# Designing a minibinder against a Treponema radical SAM protein

The target is a radical SAM protein from Treponema, possibly just one domain of it. Every structure and binding outcome here is computed, and none is measured.

Target sequence: MKQKGFYPTEIIFSATNACNLHCEHCFIERNPHKLSIDDAVAFLENCVASAGKTYLINQPDSPAKTNSKEGSLPVIEKIGFSGGEPFLFLDFLTALTKAAVSHDLLFDQIMTNGDWWHEEADLRQTLQILYDSGYDGKIGLSWDTYHGQSTERMKTFIRVVQEIFGADAVNIQAVDEESSRNEFRMTDTVGITETEGVTTYHLPRTYTSDDPRGWKAKHWFKEDYCQGPGNILYIHADGNIAPCCGFANENPSLFIGTIKDSLEQIMQNAASNKIVQLCFEKGLSHERRNIKKQLRSQHKKLPGKTADICTFCDYVCKLKQ

Starting binder sequence: MSKRTNSQNKRRLRILIKILEILLIELAKGSPYAEQIIEQIIETIELIIEESEKIIEYDKENS

Here is the predicted structure of the unmutated complex.
Amino acid sequence: MKQKGFYPTEIIFSATNACNLHCEHCFIERNPHKLSIDDAVAFLENCVASAGKTYLINQPDSPAKTNSKEGSLPVIEKIGFSGGEPFLFLDFLTALTKAAVSHDLLFDQIMTNGDWWHEEADLRQTLQILYDSGYDGKIGLSWDTYHGQSTERMKTFIRVVQEIFGADAVNIQAVDEESSRNEFRMTDTVGITETEGVTTYHLPRTYTSDDPRGWKAKHWFKEDYCQGPGNILYIHADGNIAPCCGFANENPSLFIGTIKDSLEQIMQNAASNKIVQLCFEKGLSHERRNIKKQLRSQHKKLPGKTADICTFCDYVCKLKQ
Amino acid sequence: MSKRTNSQNKRRLRILIKILEILLIELAKGSPYAEQIIEQIIETIELIIEESEKIIEYDKENS
């Protein structure tokens, strides 16, 4: 059973939203933002200093009875990197790595397309610089047919990561295709995973709530709470903070603060955020039933069924905009 | 396994132990998030075991 509650233990930084690829079906608008290194380090240090401190939880719906509730600020234990292509902002990666090491934080992963280098020599030089800064987390390689990467370049990337960081340092994340999948690419990925400590995570193809393909599932999602993509502090390249790494996190309805806010302020904002309440406290199935009832009273229907909580969350975010 | 890799295993183990201590203290104080803290404790213990096993394997191969 997955428990309820928003209690993030990880910060994921989107250092930049710039990218070296033009992927088909990409959901992210490419806007040239870069996080301030100084702001990111200060945010990290505030989170570390705030870990476990008591604070009063505001309850806007019942102020007279809830003013005395106490909580503990979350204990942030690790950081990760995502965004456009993180390796396009290597100075950010190394600065945040050094800050995390000095504050006794762990690393999750750096999500990369693995195709930002020209030759093996510059690939190796870049990865060595990151390694020398103290990075000992995973490298998450997004490799599938939608990114258009060459098999030879991806195998080179994997090998060099393993030589510098260790045999178990790289994981592959692949978006699954339907019936017309390229067997060669899937077979190669699986074989690499089984042989060399490379784990491959197969991700379902996702659609925004505006795409009719996102509503063609036979069955609804079974999750009540957003514990897979959620329960993190996702720092967008423009400095806005969301509680998840799912694609719905581009919606302003999910913003719970900025990189300039204290951890306490962010947790207060999350506690009063209607979408966070739905995703982490009341439950997604509860909201689905409420929205169906609301739409029926307006002689409307949901577009269909989705097995993807992020598609449903995106729909709800857009209703409340 | 290299000496450098084993030093990284030891770093992660030390940090995981520190995290476990903090989480146990927060649980003892009481929290509306006690269930999440307990799951975080369980996951931390699993990682402690994993890192410890890597370190033991290194020591066996270098003793």
């Amino acid at each position: 059973m997955k428990q309820k509650g928003f209690y993030p233990t990880e910060i994921i930084f989107s250092a930049t939203n710039a990218c070296n690829l033009h992927c088909e079906h990409c959901f992210i608008e490419r806007n040239p933002h870069k996080l301030s290194i100084d702001d990111a380090v200060a945010f990290l240090e505030n989170c570390v200093a705030s870990a476990g401190k008591t604070y009063l939880i505001n309850q806007p719906d019942s102020p007279a009875k809830t003013n005395s509730k106490e909580g503990s600020l979350p204990v942030i234990e690790k950081i990760g990197f995502s965004g456009g292509e993180p390796f396009l902002f290597l100075d950010f990666l190394t600065a945040l790595t050094k800050a995390a090491v000095s504050h006794d934080l762990l690393f999750d992963q750096i999500m990369t397309n693995g195709d930002w280098w020209h030759e093996e020599a510059d690939l190796r030089q870049t990865l060595q610089i990151l390694y020398d800064s103290g990075y000992d987390g995973k490298i998450g390689l997004s490799w599938d047919t939608y990114h258009g990467q060459s098999t030879e370049r991806m195998k080179t990337f994997i090998r060099v990561v393993q030589e510098i960081f260790g045999a178990d340092a790289v994981n592959i994340q692949a978006v699954d295709e339907e019936s017309s999948r390229n067997e060669f690419r899937m077979t190669d990925t699986v074989g690499i995973t089984e042989t060399e400590g490379v784990t491959t995570y197969h991700l379902p193809r996702t659609y925004t709530s505006d795409d009719p393909r996102g509503w063609k599932a036979k069955h609804w999602f079974k999750e009540d709470y957003c514990q897979g993509p959620g329960n993190i502090l996702y720092i967008h390249a423009d400095g806005n903070i969301a509680p998840c790494c799912g694609f719905a996190n581009e919606n302003p309805s999910l913003f719970i603060g900025t990189i300039k806010d204290s951890l306490e302020q962010i947790m207060q904002n999350a506690a009063s955020n209607k979408i966070v309440q739905l995703c982490f406290e009341k439950g997604l199935s509860h909201e689905r039933r409420n929205i169906k009832k609301q739409l029926r009273s307006q002689h409307k229907k949901l577009p269909g069924k989705t097995a993807d909580i992020c598609t449903f969350c995106d729909y709800v975010c857009k209703l409340k905009q | 396994m290299s000496k450098r890799t084993n030093s990284q295993n030891k770093r992660r183990l030390r940090i995981l132990i520190k995290i476990l201590e903090i989480l146990l203290i927060e649980l003892a104080k009481g929290s509306p998030y006690a269930e999440q803290i307990i799951e975080q404790i369980i996951e931390t213990i699993e990682l402690i075991i994993e890192e410890s096993e890597k370190i033991i394997e290194y020591d066996k191969e270098n003793s």

The site combines charged and nonpolar surfaces. The 63-residue binder lays its first helix along target Y131, D136, D104 and L106, and continues past V75 toward G52 and S72. A connecting loop and the second helix lie against the target's N-terminal stretch, around Y7. Each mutant is made from, and compared with, the best design so far, called the current lead.

## 1. Q40N

Q40N, in the binder's second helix, is predicted to bind better. Glutamine packs against target T9, whereas asparagine only grazes Y7, T9 and E77. Binder E39 also loses contact with target Q3. Asparagine keeps the amide but is one methylene shorter, so it may fit more easily, although the contacts do not explain the gain. This mutant becomes the current lead.

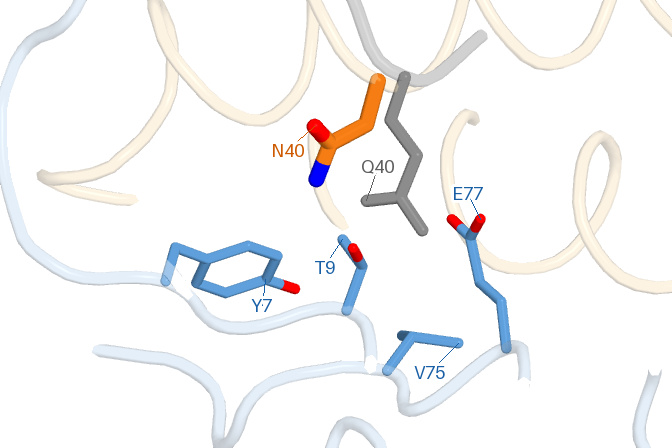
Q40N near target Y7, T9, V75 and E77, with the old side chain gray, the new one orange and target residues blue. Here and below, any dashes link polar atoms that lie close in one sampled model; the text goes by what most predictions agree on, which may be fewer bonds.

## 2. E43Q

For E43Q, one turn further along, the calculation shows essentially no change. Glutamate barely reaches target K78, and glutamine has no stable partner. That marginal approach of opposite charges seems to contribute little, and E43 stays.

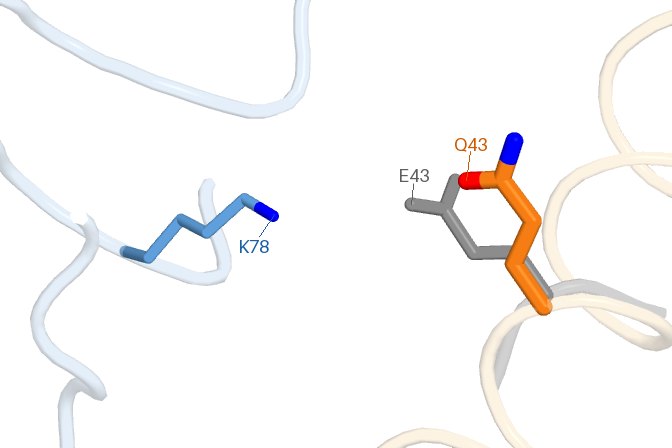
E43Q beside target K78.

## 3. E26M

E26M, late in the first helix, brings a predicted gain. Glutamate hydrogen-bonds to target S72, while methionine packs against G52 and V75. A flexible, nonpolar side chain plausibly suits this patch, covering the valine and approaching the glycine without the cost of stripping water from a charge. Binder I22 loses contact with target V75, and binder Y33 with target G5, but the exchange is favorable overall. M26 joins N40 in the current lead.

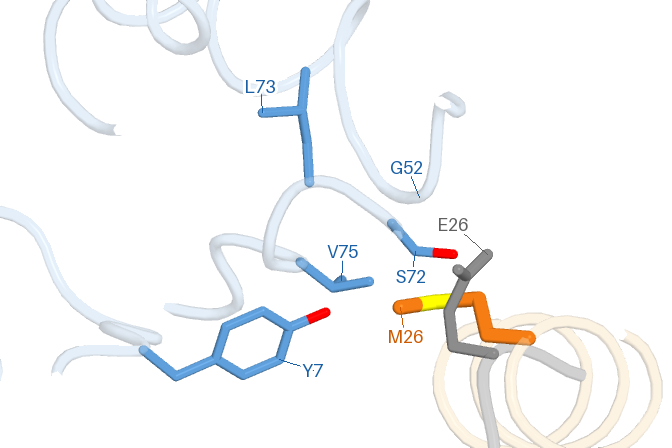
E26M among target Y7, G52, S72, L73 and V75.

## 4. T5E

T5E, near the start of the first helix, is predicted to bind far worse. Threonine only brushes target Y131. Glutamate finds no steady contact, and the whole binder shifts. Binder R12 loses its salt bridge to target D136, while binder L16 and M26 come away from target L106 and G52, respectively. New packing by binder R11 and R14 on target D104, and by binder I22 on target V75, does not compensate.

The target is acidic nearby, so the added negative charge may be repelled. A position with little direct contact can still influence the pose. T5 is retained.

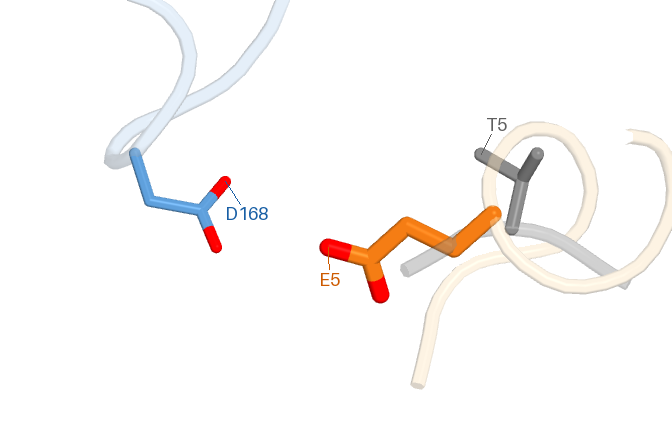
T5E near target D168, with the old binder laid onto the new pose.

## 5. S2T

The prediction is about the same with S2T, in the binder's N-terminal tail. Serine skims target E163, I164 and F165, and threonine makes no lasting contact. Such light touches appear dispensable, and the current lead is unchanged.

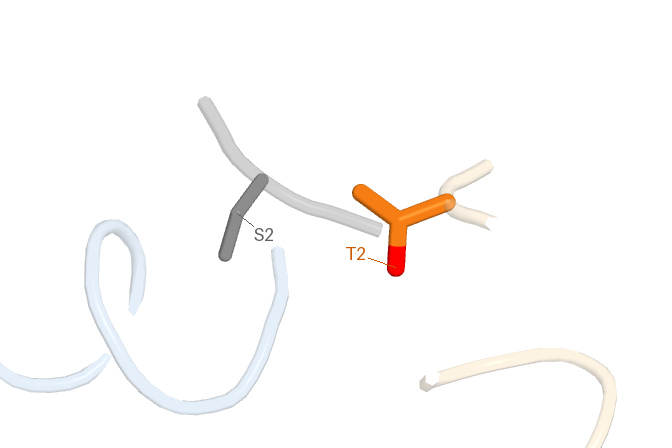
S2T, with the old binder laid onto the new pose and no target residue close enough to draw.

## 6. M1H

M1H, at the binder's first residue, leaves predicted binding much as it was. Methionine barely meets target E163, and histidine settles on nothing. The tip of the tail probably has little role in recognition. The mutation is not kept.

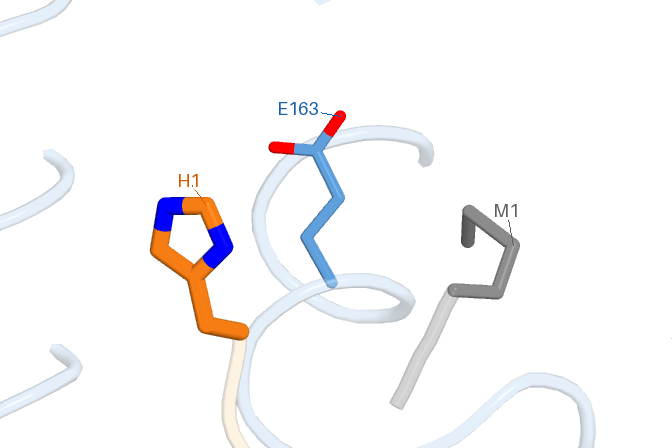
M1H near target E163, with the old binder laid onto the new pose.

## 7. E35Y

E35Y, early in the second helix, is neither favored nor disfavored by the calculation. Glutamate grazes target Q3, whereas tyrosine packs against target M1. An aromatic ring is a reasonable partner for methionine, but a chain end may be too mobile to reward the contact. E35 remains.

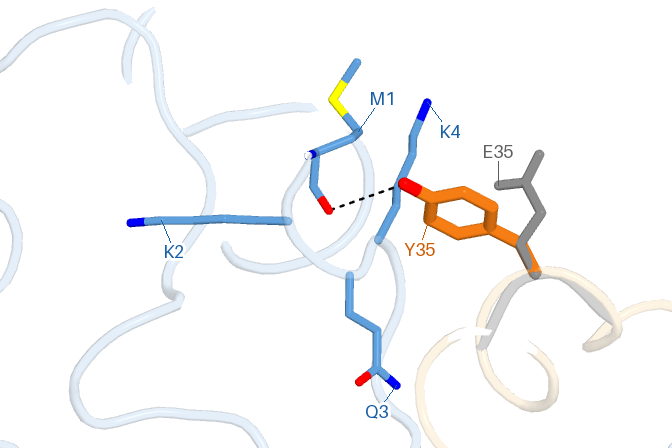
E35Y beside target M1, K2, Q3 and K4.

## 8. S7E and P32I

Together, S7E in the first helix and P32I in the connecting loop are predicted to bind better. Neither residue at position 7 has a steady target contact. At position 32, proline packs against target E70 and G71. Isoleucine packs against I57 and E70 and forms a backbone-to-backbone hydrogen bond with E70. Neighboring binder S31 gains a hydrogen bond to the backbone of target S72.

Replacing proline frees a backbone NH, and isoleucine offers a nonpolar partner for target I57. This suggests that the loop drives the gain, but the two mutations are not tested separately. Both enter the current lead.

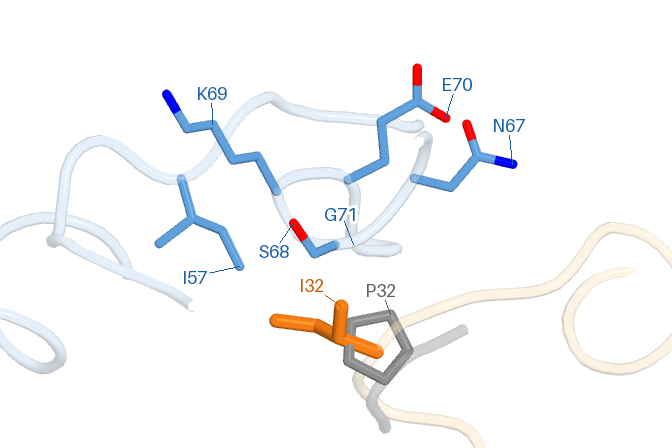
P32I against target I57 and the N67–G71 stretch.

## 9. E21T and I32L

Pairing E21T in the first helix with I32L in the loop gives no appreciable predicted change. Position 21 lacks a steady contact before and after. Leucine keeps the packing on target I57 and the backbone bond to E70, while its other packing moves from E70 to K69. Either branched, nonpolar side chain seems acceptable, with the caveat that two positions change at once. Neither mutation is carried forward.

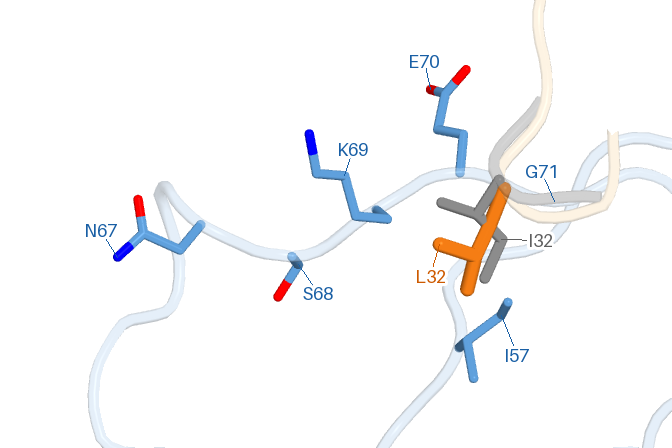
I32L beside target I57 and the N67–G71 stretch.

## 10. R11K and E39K

Combining R11K in the first helix with E39K in the second produces a large predicted loss. Binder R11 forms a salt bridge with target D136 and a hydrogen bond to the L105 backbone, whereas lysine holds no steady contact. Binder E39 rests on target M1, but K39 hydrogen-bonds to Q109 and packs against Q173 and Y201, with the binder in a different pose.

Arginine's broad guanidinium group can engage several acceptors at once, which lysine may fail to reproduce here. The charge reversal at position 39 could also redirect the binder, so the cause remains unresolved. The current lead stands.

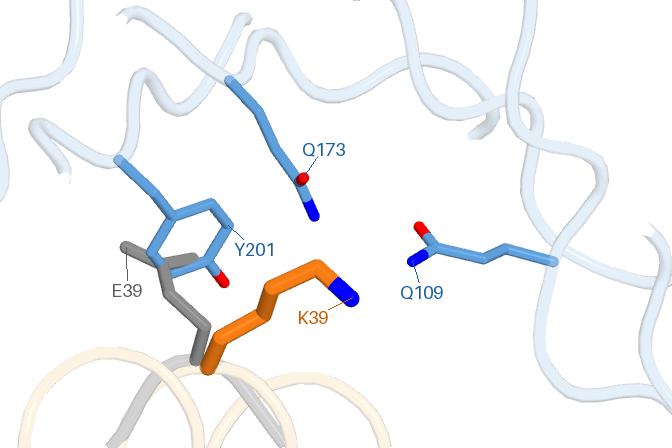
E39K with target Q109, Q173 and Y201, the old binder laid onto the new pose.

## 11. I32D

The loop mutation I32D is disfavored by the calculation. Aspartate packs only against target K69, giving up isoleucine's packing on I57 and E70 and the backbone bond to E70. Aspartate also has a backbone NH, so simply avoiding proline is not enough. Taken with the leucine result, this suggests that a nonpolar side chain against target I57 holds the loop in position for hydrogen bonding. I32 stays.

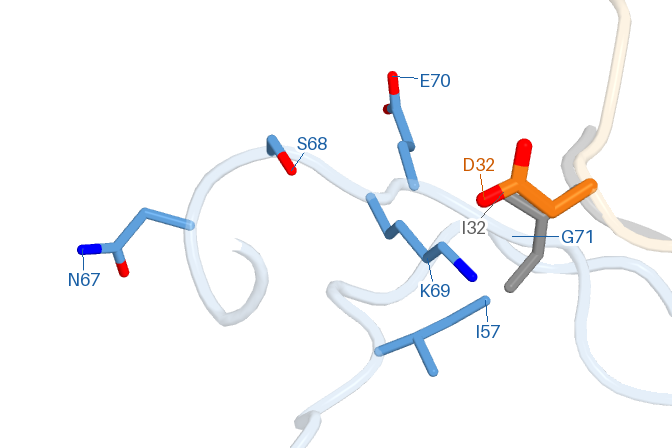
I32D near target I57 and the N67–G71 stretch.

## 12. E43K

With E43K in the second helix, predicted binding holds level. Neither side chain contacts the target steadily. Negative, neutral and positive residues all perform alike here, as expected of a position outside the working interface. The current lead keeps E43.

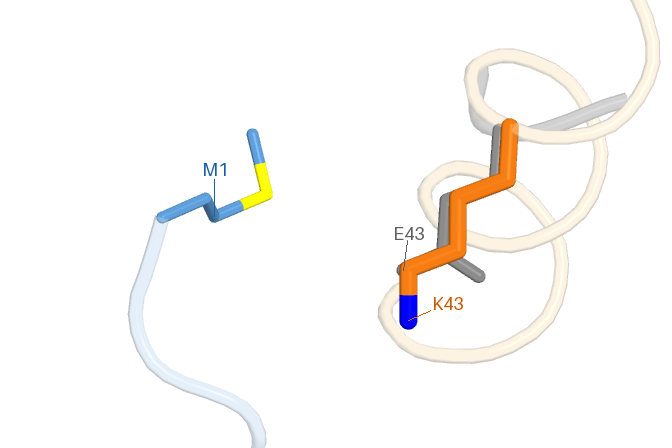
E43K, with target M1 drawn.

## 13. R4F and R12K

The first-helix pair R4F and R12K is strongly disfavored by the calculation. Binder R4 both packs against and hydrogen-bonds to target Y131. Phenylalanine packs against Y131 and D136, but its ring cannot supply that bond. K12 retains R12's packing on target L106 but loses the salt bridge to D136.

The pose shifts, and distant contacts go too: binder M26 with target V75, binder S31 with target S72, and binder I32 with target I57. The arginines may help align the whole helix, although their separate contributions are unknown. Both are retained.

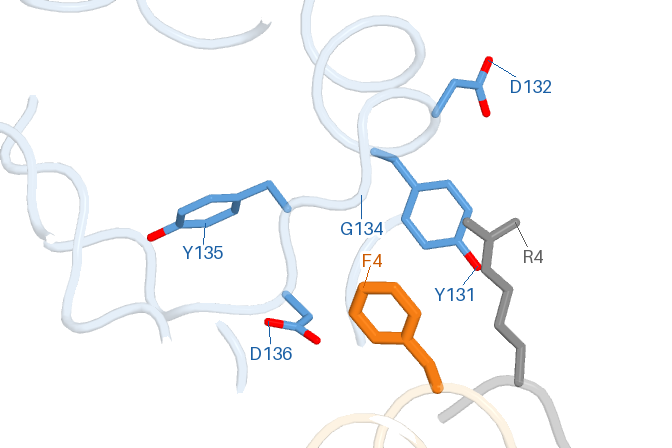
R4F among target Y131, D132, G134, Y135 and D136.

## 14. Q8R

Q8R, also in the first helix, comes out about even in the calculation. Like glutamine, arginine packs against target D136. It adds a salt bridge to D168, but approaches the like-charged K138, and binder R12 loses its salt bridge to D136. These effects may cancel, which also suggests that losing the R12 bridge need not be costly in every setting. Q8 stays.

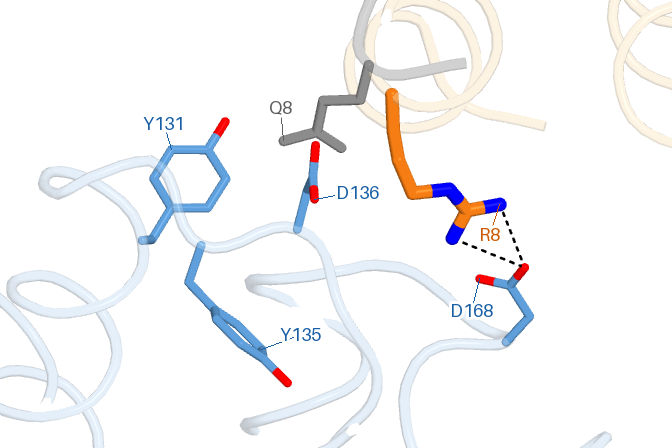
Q8R among target Y131, Y135, D136 and D168.

## What the target wants from a binder

The best design is mutant 8, carrying S7E, E26M, P32I and Q40N. It is predicted to bind far better than the starting design, with a confidently modelled interface.

Final sequence: MSKRTNEQNKRRLRILIKILEILLIMLAKGSIYAEQIIENIIETIELIIEESEKIIEYDKENS

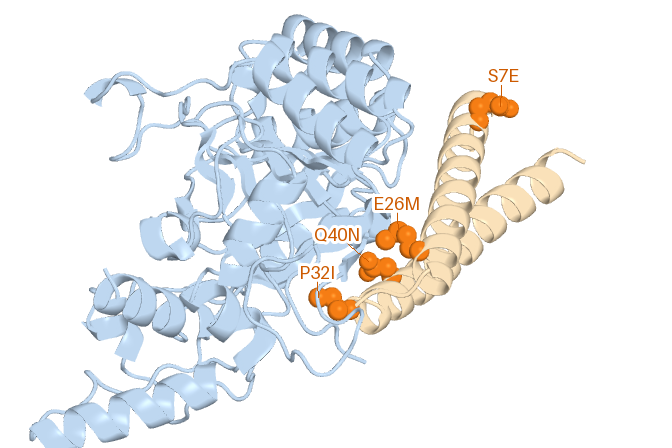
The final complex, with the target pale blue, the binder pale orange and side chains that differ from the start as orange spheres.

Along the first helix, the predictions favor keeping positive side chains. Binder R4 engages target Y131, binder R11 and R12 pair with target D136, and binder K18 pairs with target D104. Among these charges, binder I15 and L16 cover target L106. Binder Y33, Q36 and I37 gather around target Y7. The roles of K18 and these packing residues rest on modelled contacts alone.

The calculation also favors methionine at binder position 26 against target G52 and V75, isoleucine or probably leucine at 32 against target I57, and the shorter amide at 40. The substitutions tried at binder positions 1, 2, 8, 35 and 43 make little difference. The predictions argue against an acidic residue at 5 or 32, and against the pairs R11K with E39K and R4F with R12K, where even an apparently conservative arginine-to-lysine swap calls for caution.